# Minibinder mutations against nuclear receptor 2C2-associated protein

The target was metazoan nuclear receptor 2C2-associated protein, possibly a single domain of it.

Target sequence: MAHSLVCPETVSRVSSVLNRNTRQFGKKHLFDQDEETCWNSDQGPSQWVTLEFPQCICVSQLQIQFQGGFSSRQGRLEGSLGSEALSKIVDFYPEDNNSLQTFPVPPAEVDRLKVTFEDTTDFFGRVVIYHLRVLGKKKE

Starting binder: MEIFEIPVTGKMYEELLIAAFEFKKQLKKEFGKDIFVHFNFQSEDILEMYVKRKGGEIQIYEFEAKLQ

Folding the sequences together gives this model.
Amino acid sequence: MAHSLVCPETVSRVSSVLNRNTRQFGKKHLFDQDEETCWNSDQGPSQWVTLEFPQCICVSQLQIQFQGGFSSRQGRLEGSLGSEALSKIVDFYPEDNNSLQTFPVPPAEVDRLKVTFEDTTDFFGRVVIYHLRVLGKKKE
Amino acid sequence: MEIFEIPVTGKMYEELLIAAFEFKKQLKKEFGKDIFVHFNFQSEDILEMYVKRKGGEIQIYEFEAKLQ
Repeated sequence: MAHSLVCPETVSRVSSVLNRNTRQFGKKHLFDQDEETCWNSDQGPSQWVTLEFPQCICVSQLQIQFQGGFSSRQGRLEGSLGSEALSKIVDFYPEDNNSLQTFPVPPAEVDRLKVTFEDTTDFFGRVVIYHLRVLGKKKE
Repeated sequence: MEIFEIPVTGKMYEELLIAAFEFKKQLKKEFGKDIFVHFNFQSEDILEMYVKRKGGEIQIYEFEAKLQ
């Protein structure tokens, strides 16, 4: 079984948080493995999550669980290693449902990732995500 | 179809979303985790919530904003 590479030392940021209420809707809920908590973004044309890992990883898969009605029809994964600028790794196309969806990623060595969600199903451009998991191997 | 009128004093879509997710939490507590929920904004003021329980028909709930 593949394990998520996000760990307490991983630095995460998100584009926005509904009503700026980080306690209730903040980014920590993407990684706390609690099925009742989620990240709720605020409105906007696109939403994103960035991850900075303490070491190089080889990413090979994303798993994302949306709340149906607050998903995106198009996602983009970007990454970089060291001082390099972010570059595109893959586009992915989620379905608008409640399942934990798995997206294959061409293996890429990175220490930074950015996941961008566009073409949202919500009228106001919001996404609601219960889980975001980054699967692959550590390079240590 | 049940309609909930939600008092709003600020950005109307935040109060609608919050109320809808609290109601979803209530439904899961009462009827278990085997319900499926899908949301749709019919307009800026109206959020629809479609709920399907296993073996049941789809139920529709509406959350309508009422400006205070």

Every structure here was predicted, and every binding outcome was computed rather than measured.

## The second strand and nearby helix positions

The first mutant combined Ile18→Leu, His38→Asn, Phe39→Trp and Phe41→Trp, and its predicted affinity was lower than the starting design's. The binder's Phe39 and Phe41 had both rested against target Phe70, whereas the mutant could not be placed reliably. The tryptophans may have been too bulky, though no mutation was isolated.

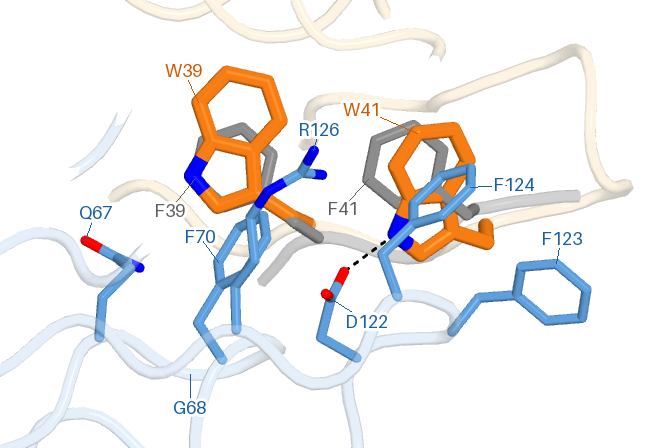
Phe41→Trp and Phe39→Trp near target Gln67, Phe70 and Phe124, with old side chains gray, new ones orange and target residues blue. Each close-up shows one of several predicted models, with close polar atoms joined by dashes; the text follows the consensus of the predictions, so the two can differ.

Ile18→Phe, Phe39→Gly and Glu44→Gln also weakened the modelled interaction, leaving the binding geometry uncertain. Glycine removed the ring that had lain against target Gln67 and Phe70, and its flexibility may have loosened the backbone pairing with target Gly68.

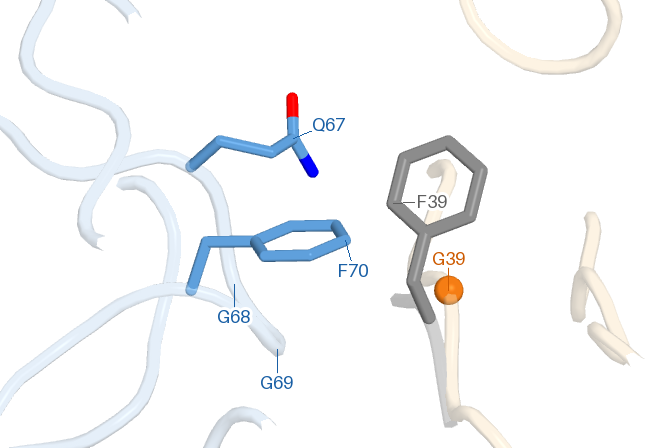
Phe39→Gly, overlaid on the earlier pose, near target Gln67, Gly68 and Phe70.

With Lys28→Arg and Val37→Thr, predicted affinity was higher, and this mutant became the current lead. Binder Lys28 had lacked a steady partner, but arginine formed salt bridges with target Glu35 and Glu36. Threonine kept valine's backbone hydrogen bonds to target Gln67 and Asn98 and added side-chain bonds to both.

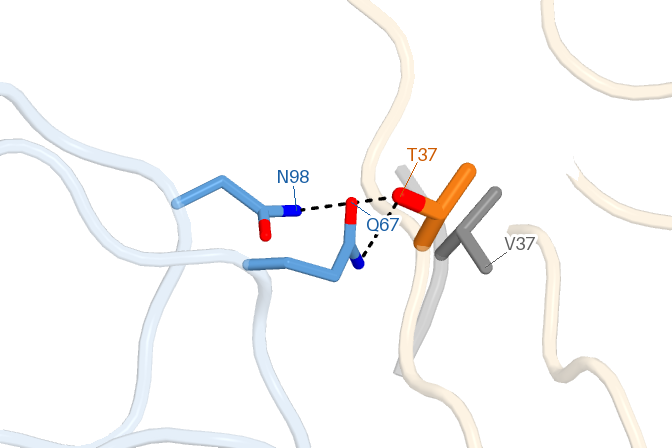
Val37→Thr beside target Gln67 and Asn98.

Tyr13→Trp, Arg28→Met, Phe36→Arg and Phe41→Trp made the design far less likely to bind, by the model. No dependable complex emerged. Methionine could not supply the salt bridges to target Glu35 and Glu36, and tryptophan may again have fitted poorly by target Phe70.

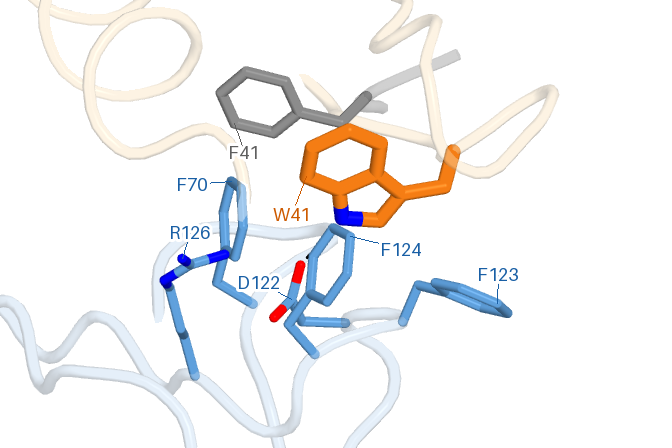
Phe41→Trp near target Phe70, Phe123 and Phe124.

The reversion Thr37→Val, made alone, had a negative predicted effect. The backbone hydrogen bonds to target Gln67 and Asn98 survived, but the side-chain bonds disappeared. Because valine and threonine are similar in shape, the hydroxyl probably made the difference.

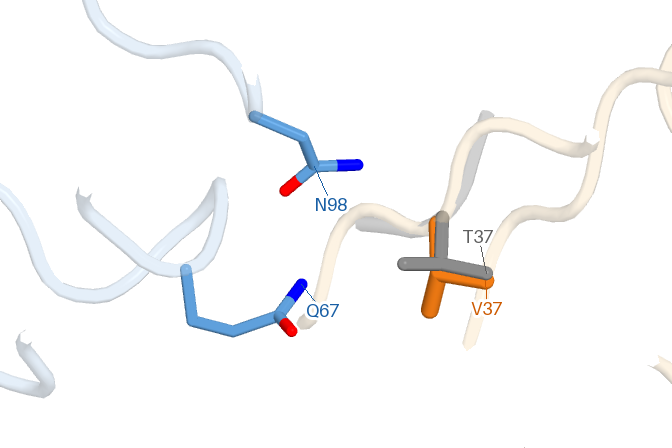
Thr37→Val beside target Gln67 and Asn98.

## The start of the helix

Predicted affinity was much lower with Glu14→Trp, Lys33→His and Phe41→Ile. In the current lead, Glu14 hydrogen-bonded to target Asn19 and Asn21, Lys33 paired with target Glu35, and Phe41 met target Phe70. The mutant's placement was too uncertain to show which change mattered most.

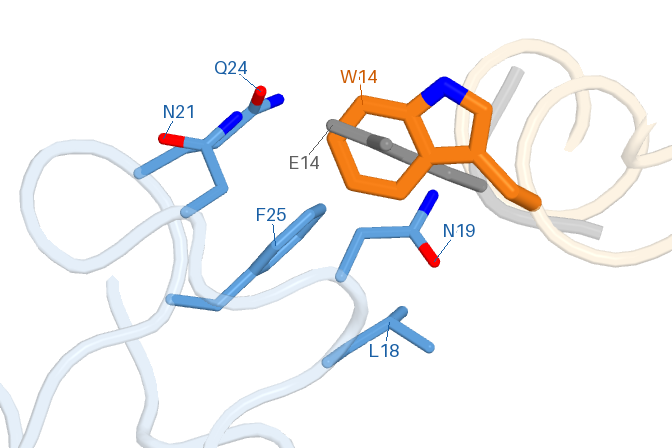
Glu14→Trp near target Asn19, Asn21 and Phe25.

Tyr13→Thr alone made the modelled interaction much stronger and was carried forward. Tyrosine had leaned on target Arg126; threonine hydrogen-bonded to it and packed against target Phe124. Binder Glu14 also traded its earlier partners for target Leu18 and a salt bridge with Arg126, while nearing the like-charged Asp42. The smaller side chain may have let the helix settle more snugly.

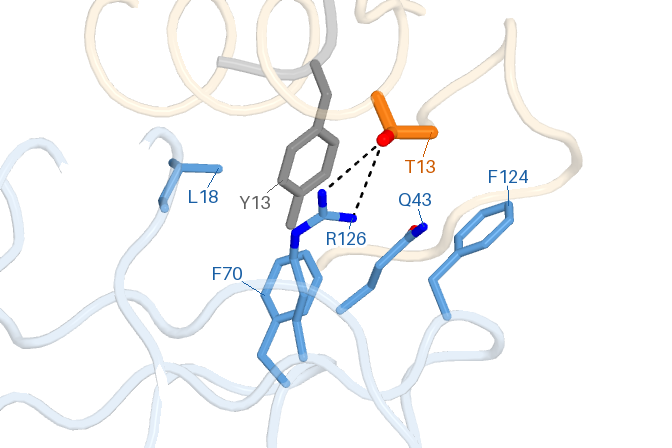
Tyr13→Thr near target Leu18, Phe124 and Arg126.

Glu2→Lys, Lys11→Glu, Leu17→Val and Asn40→Lys together raised predicted affinity, and all entered the current lead. Binder Val17 kept leucine's contact with target Phe70 and added target Leu18, a plausible hydrophobic gain, while the other new residues had no steady partners. Binder Phe21 also gained contact with Phe70, and binder Glu14 exchanged its salt bridge for a hydrogen bond to the target's Asn19 backbone. No single mutation could be credited.

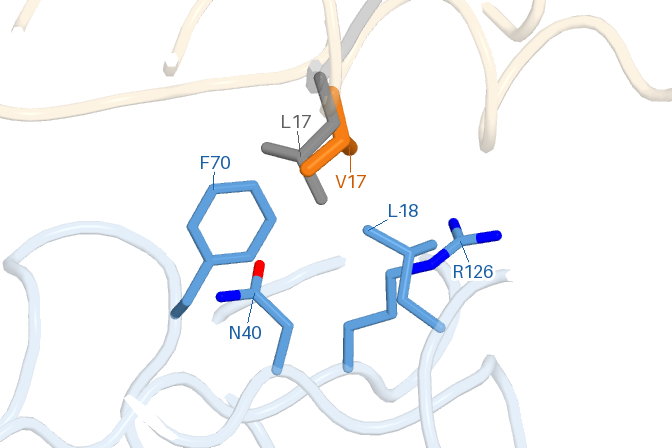
Leu17→Val near target Leu18 and Phe70.

## The strand edge

Pairing Thr9→Pro with Thr37→Val had a strongly negative predicted effect. Valine gave up the side-chain hydrogen bond to target Gln67, and binder Val17 lost contact with target Phe70. Position 9 had no steady target contact in either form, so any cost of proline was probably indirect, perhaps through loop shape.

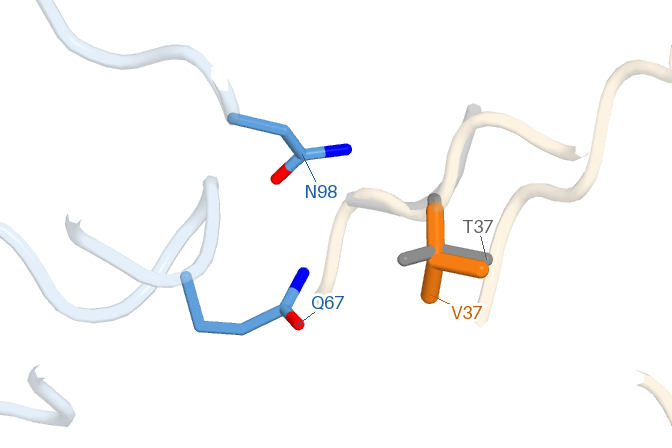
Thr37→Val with target Gln67 and Asn98.

Thr13→Leu with His38→Lys left predicted affinity about the same, and neither was kept. Leucine lost the hydrogen bond to target Arg126 but touched target Leu18 as well as Phe124. Lysine replaced histidine's bond to the target's Gly69 backbone with a salt bridge to Asp96. Gains and losses may have cancelled.

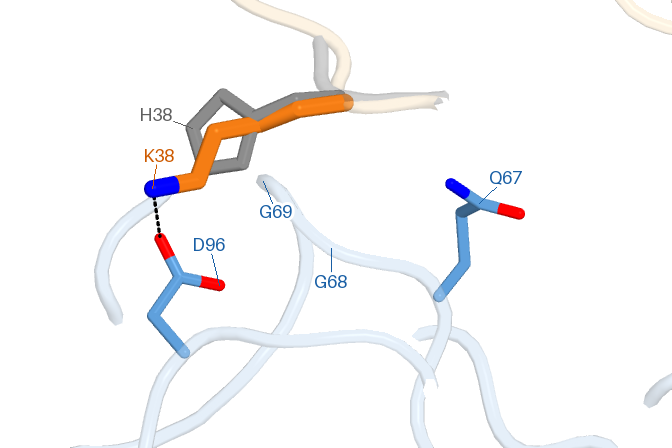
His38→Lys near target Gly68, Gly69 and Asp96.

## The middle of the helix

After Phe21→Asn, the modelled interaction was far weaker. The ring had covered target Gln67, Phe70 and Val128, whereas asparagine only grazed target Phe25. Binder Thr13 also lost its hold on target Phe124 and Arg126. A short polar side chain apparently could not fill this largely hydrophobic patch.

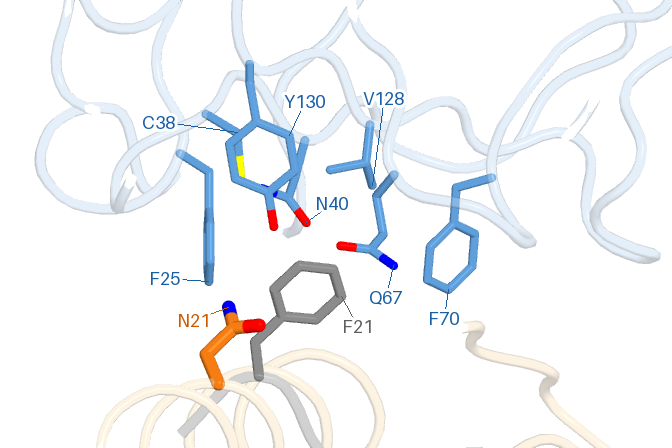
Phe21→Asn near target Phe25, Gln67, Phe70 and Val128.

The predicted effect of Glu14→Gln with Phe21→Met was roughly neutral, so the current lead stayed. Glutamine removed a negative charge near target Asp42 and added a hydrogen bond to target Asn19. Methionine only brushed the patch around target Val128. Either its nonpolar character sufficed, or glutamine offset a loss.

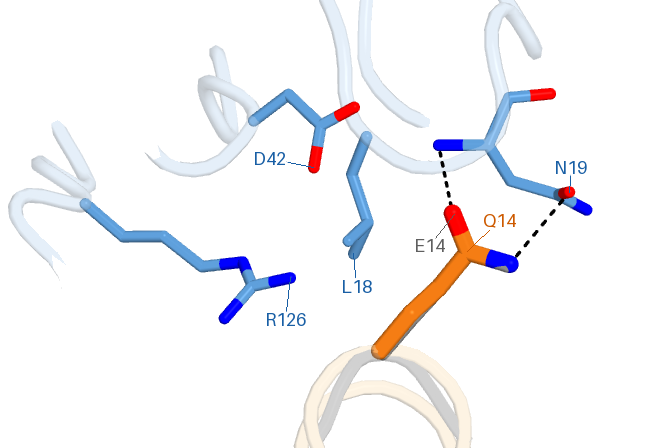
Glu14→Gln near target Leu18, Asn19 and Asp42.

Gln26→Glu made little difference to predicted affinity and was not retained. Neither side chain steadily contacted the target, which probably explained the tolerance, although binder Phe21 lost its packing against target Gln67.

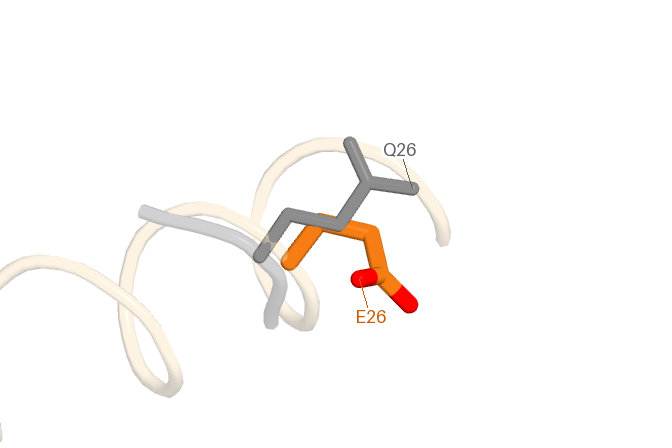
Gln26→Glu, with no target residue near enough to draw.

## Across the strand and helix

A mutant carrying His38→Asn, Phe39→Asn and Glu44→Gln was much less likely to bind, by the model, and had no trustworthy docked arrangement. Histidine had lain along target Gly68 and Gly69, phenylalanine against Gln67 and Phe70, and glutamate against Phe124. Loss of the aromatic ring was a plausible cause, but was not tested alone.

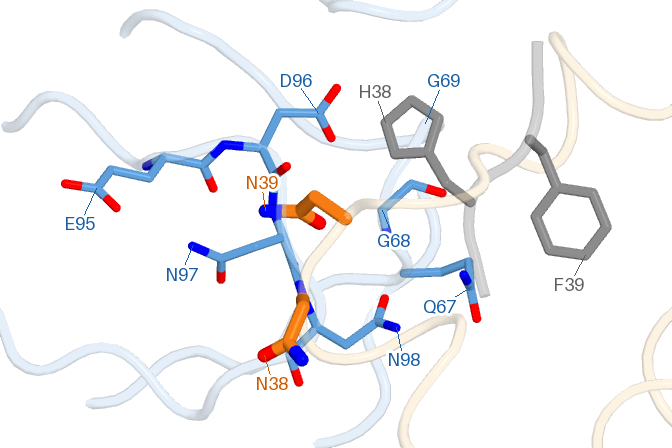
Phe39→Asn and His38→Asn, overlaid on the earlier pose, near target Gln67, Gly68 and Asp96.

Lys25→Tyr, Arg28→Ala and His38→Gln lowered predicted affinity. Tyrosine packed against target Glu36, and glutamine kept the bond to the target's Gly69 backbone while adding another to Asp96. These gains seemed insufficient to offset losing arginine's salt bridges to target Glu35 and Glu36, along with binder Lys24's hydrogen bond to target Gln67.

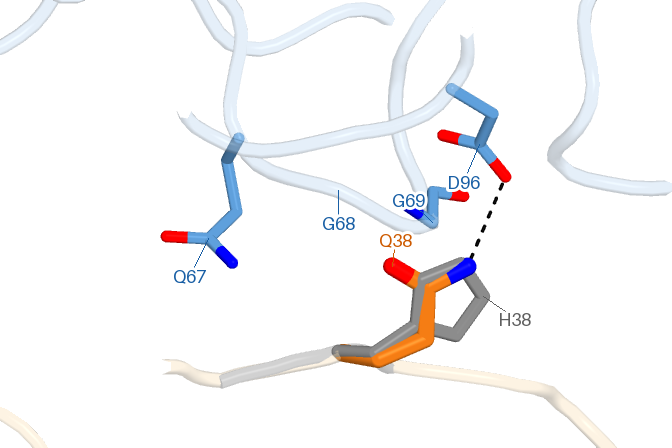
His38→Gln near target Gly68, Gly69 and Asp96.

The modelled interaction grew stronger with Phe23→Leu, Phe36→Val and Phe63→Leu, and this mutant became the current lead. The contacts did not explain the gain. Binder positions 23 and 63 had no steady target partners, Val36 touched target Asn98 less than phenylalanine had, and binder Arg28 lost packing against target Glu36 while keeping its salt bridges.

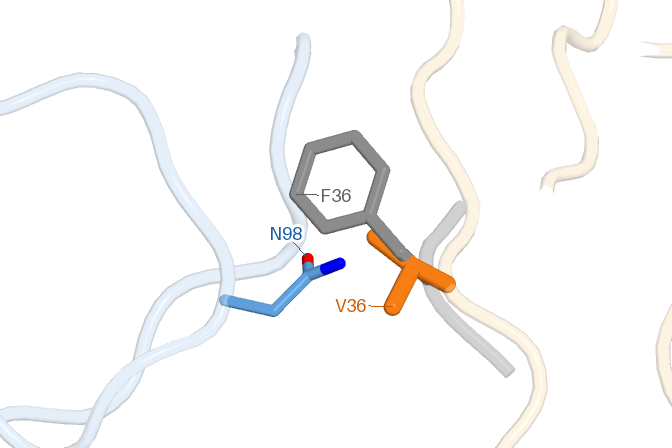
Phe36→Val beside target Asn98.

Combining Ile18→Asn, Phe21→Ala, His38→Glu and Phe39→Val sharply reduced predicted affinity, and the complex could not be modelled convincingly. Binder Ile18 had lain against target Leu18, Asn19 and Phe25, and both phenylalanines against target Phe70. Too much hydrophobic surface was probably removed, and glutamate may also have been repelled by target Asp96.

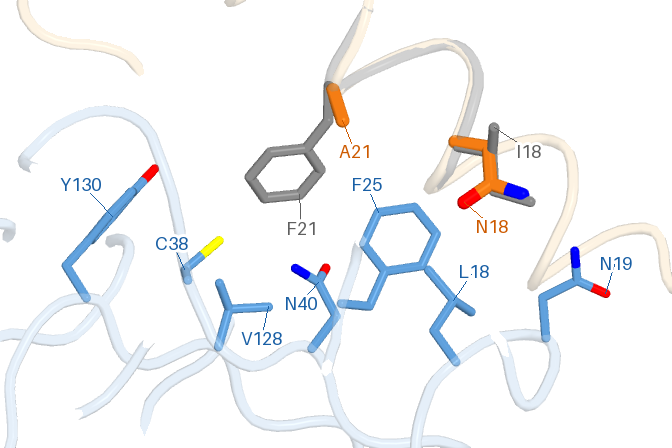
Phe21→Ala and Ile18→Asn, overlaid on the earlier pose, near target Leu18, Phe25 and Val128.

Glu14→Arg, Lys24→Arg, Phe41→Tyr and Glu44→Trp had a large negative predicted effect. Binder Arg14 paired with target Asp42 but approached the positive target Arg126, which lost its hydrogen bond to binder Thr13. Binder Arg24 preserved lysine's bonds to target Gln67 and Tyr130. Tyrosine exchanged target Phe70 for Phe123, and tryptophan only skimmed target Phe124. Repulsion and poorer packing may both have contributed.

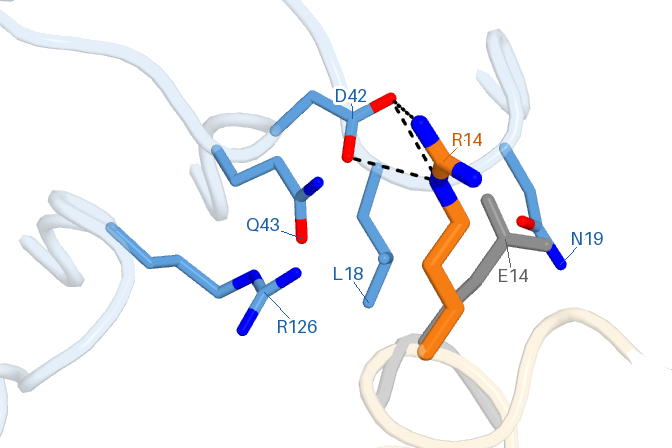
Glu14→Arg near target Leu18, Asp42 and Arg126.

## The whole interface

The best design carried Glu2→Lys, Lys11→Glu, Tyr13→Thr, Leu17→Val, Phe23→Leu, Lys28→Arg, Phe36→Val, Val37→Thr, Asn40→Lys and Phe63→Leu. Its interface was modelled with confidence, and its predicted affinity was far higher than the starting design's.

Final binder: MKIFEIPVTGEMTEELVIAAFELKKQLRKEFGKDIVTHFKFQSEDILEMYVKRKGGEIQIYELEAKLQ

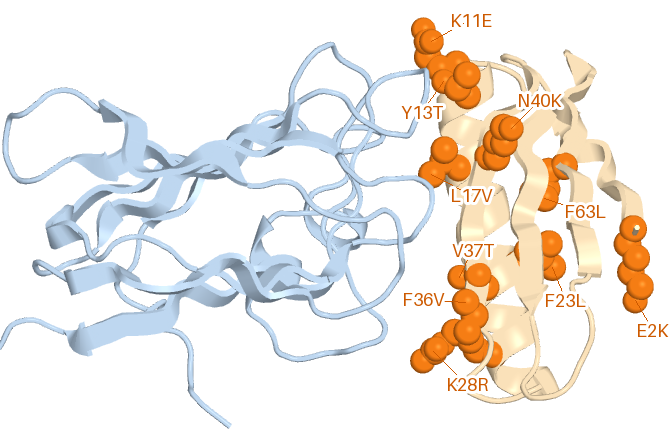
The final complex, with the target pale blue, the binder pale orange and side chains that differ from the start as orange spheres.

The predictions favored a hydrophobic center, with binder Val17, Phe21, Phe39 and Phe41 around target Phe70 and binder Ile18 against target Leu18 and Phe25. Beside it, the binder's strand made backbone hydrogen bonds at positions 37 and 39, reinforced by a threonine hydroxyl at 37 reaching target Gln67. Position 13 favored something smaller than tyrosine: threonine gave a large predicted gain, and leucine was tolerated in combination.

At the rim, the favored designs set binder Arg28 and Lys33 against the target's acidic Glu35–Glu36 patch, and binder Lys24 against target Gln67 and Tyr130. The predictions argued most directly against a small polar residue at 21 and against removing the hydroxyl at 37. On the less certain evidence of combined mutations, they also disfavored replacing Phe39 or Phe41, removing the charge at 28, and placing tryptophan or arginine at 14.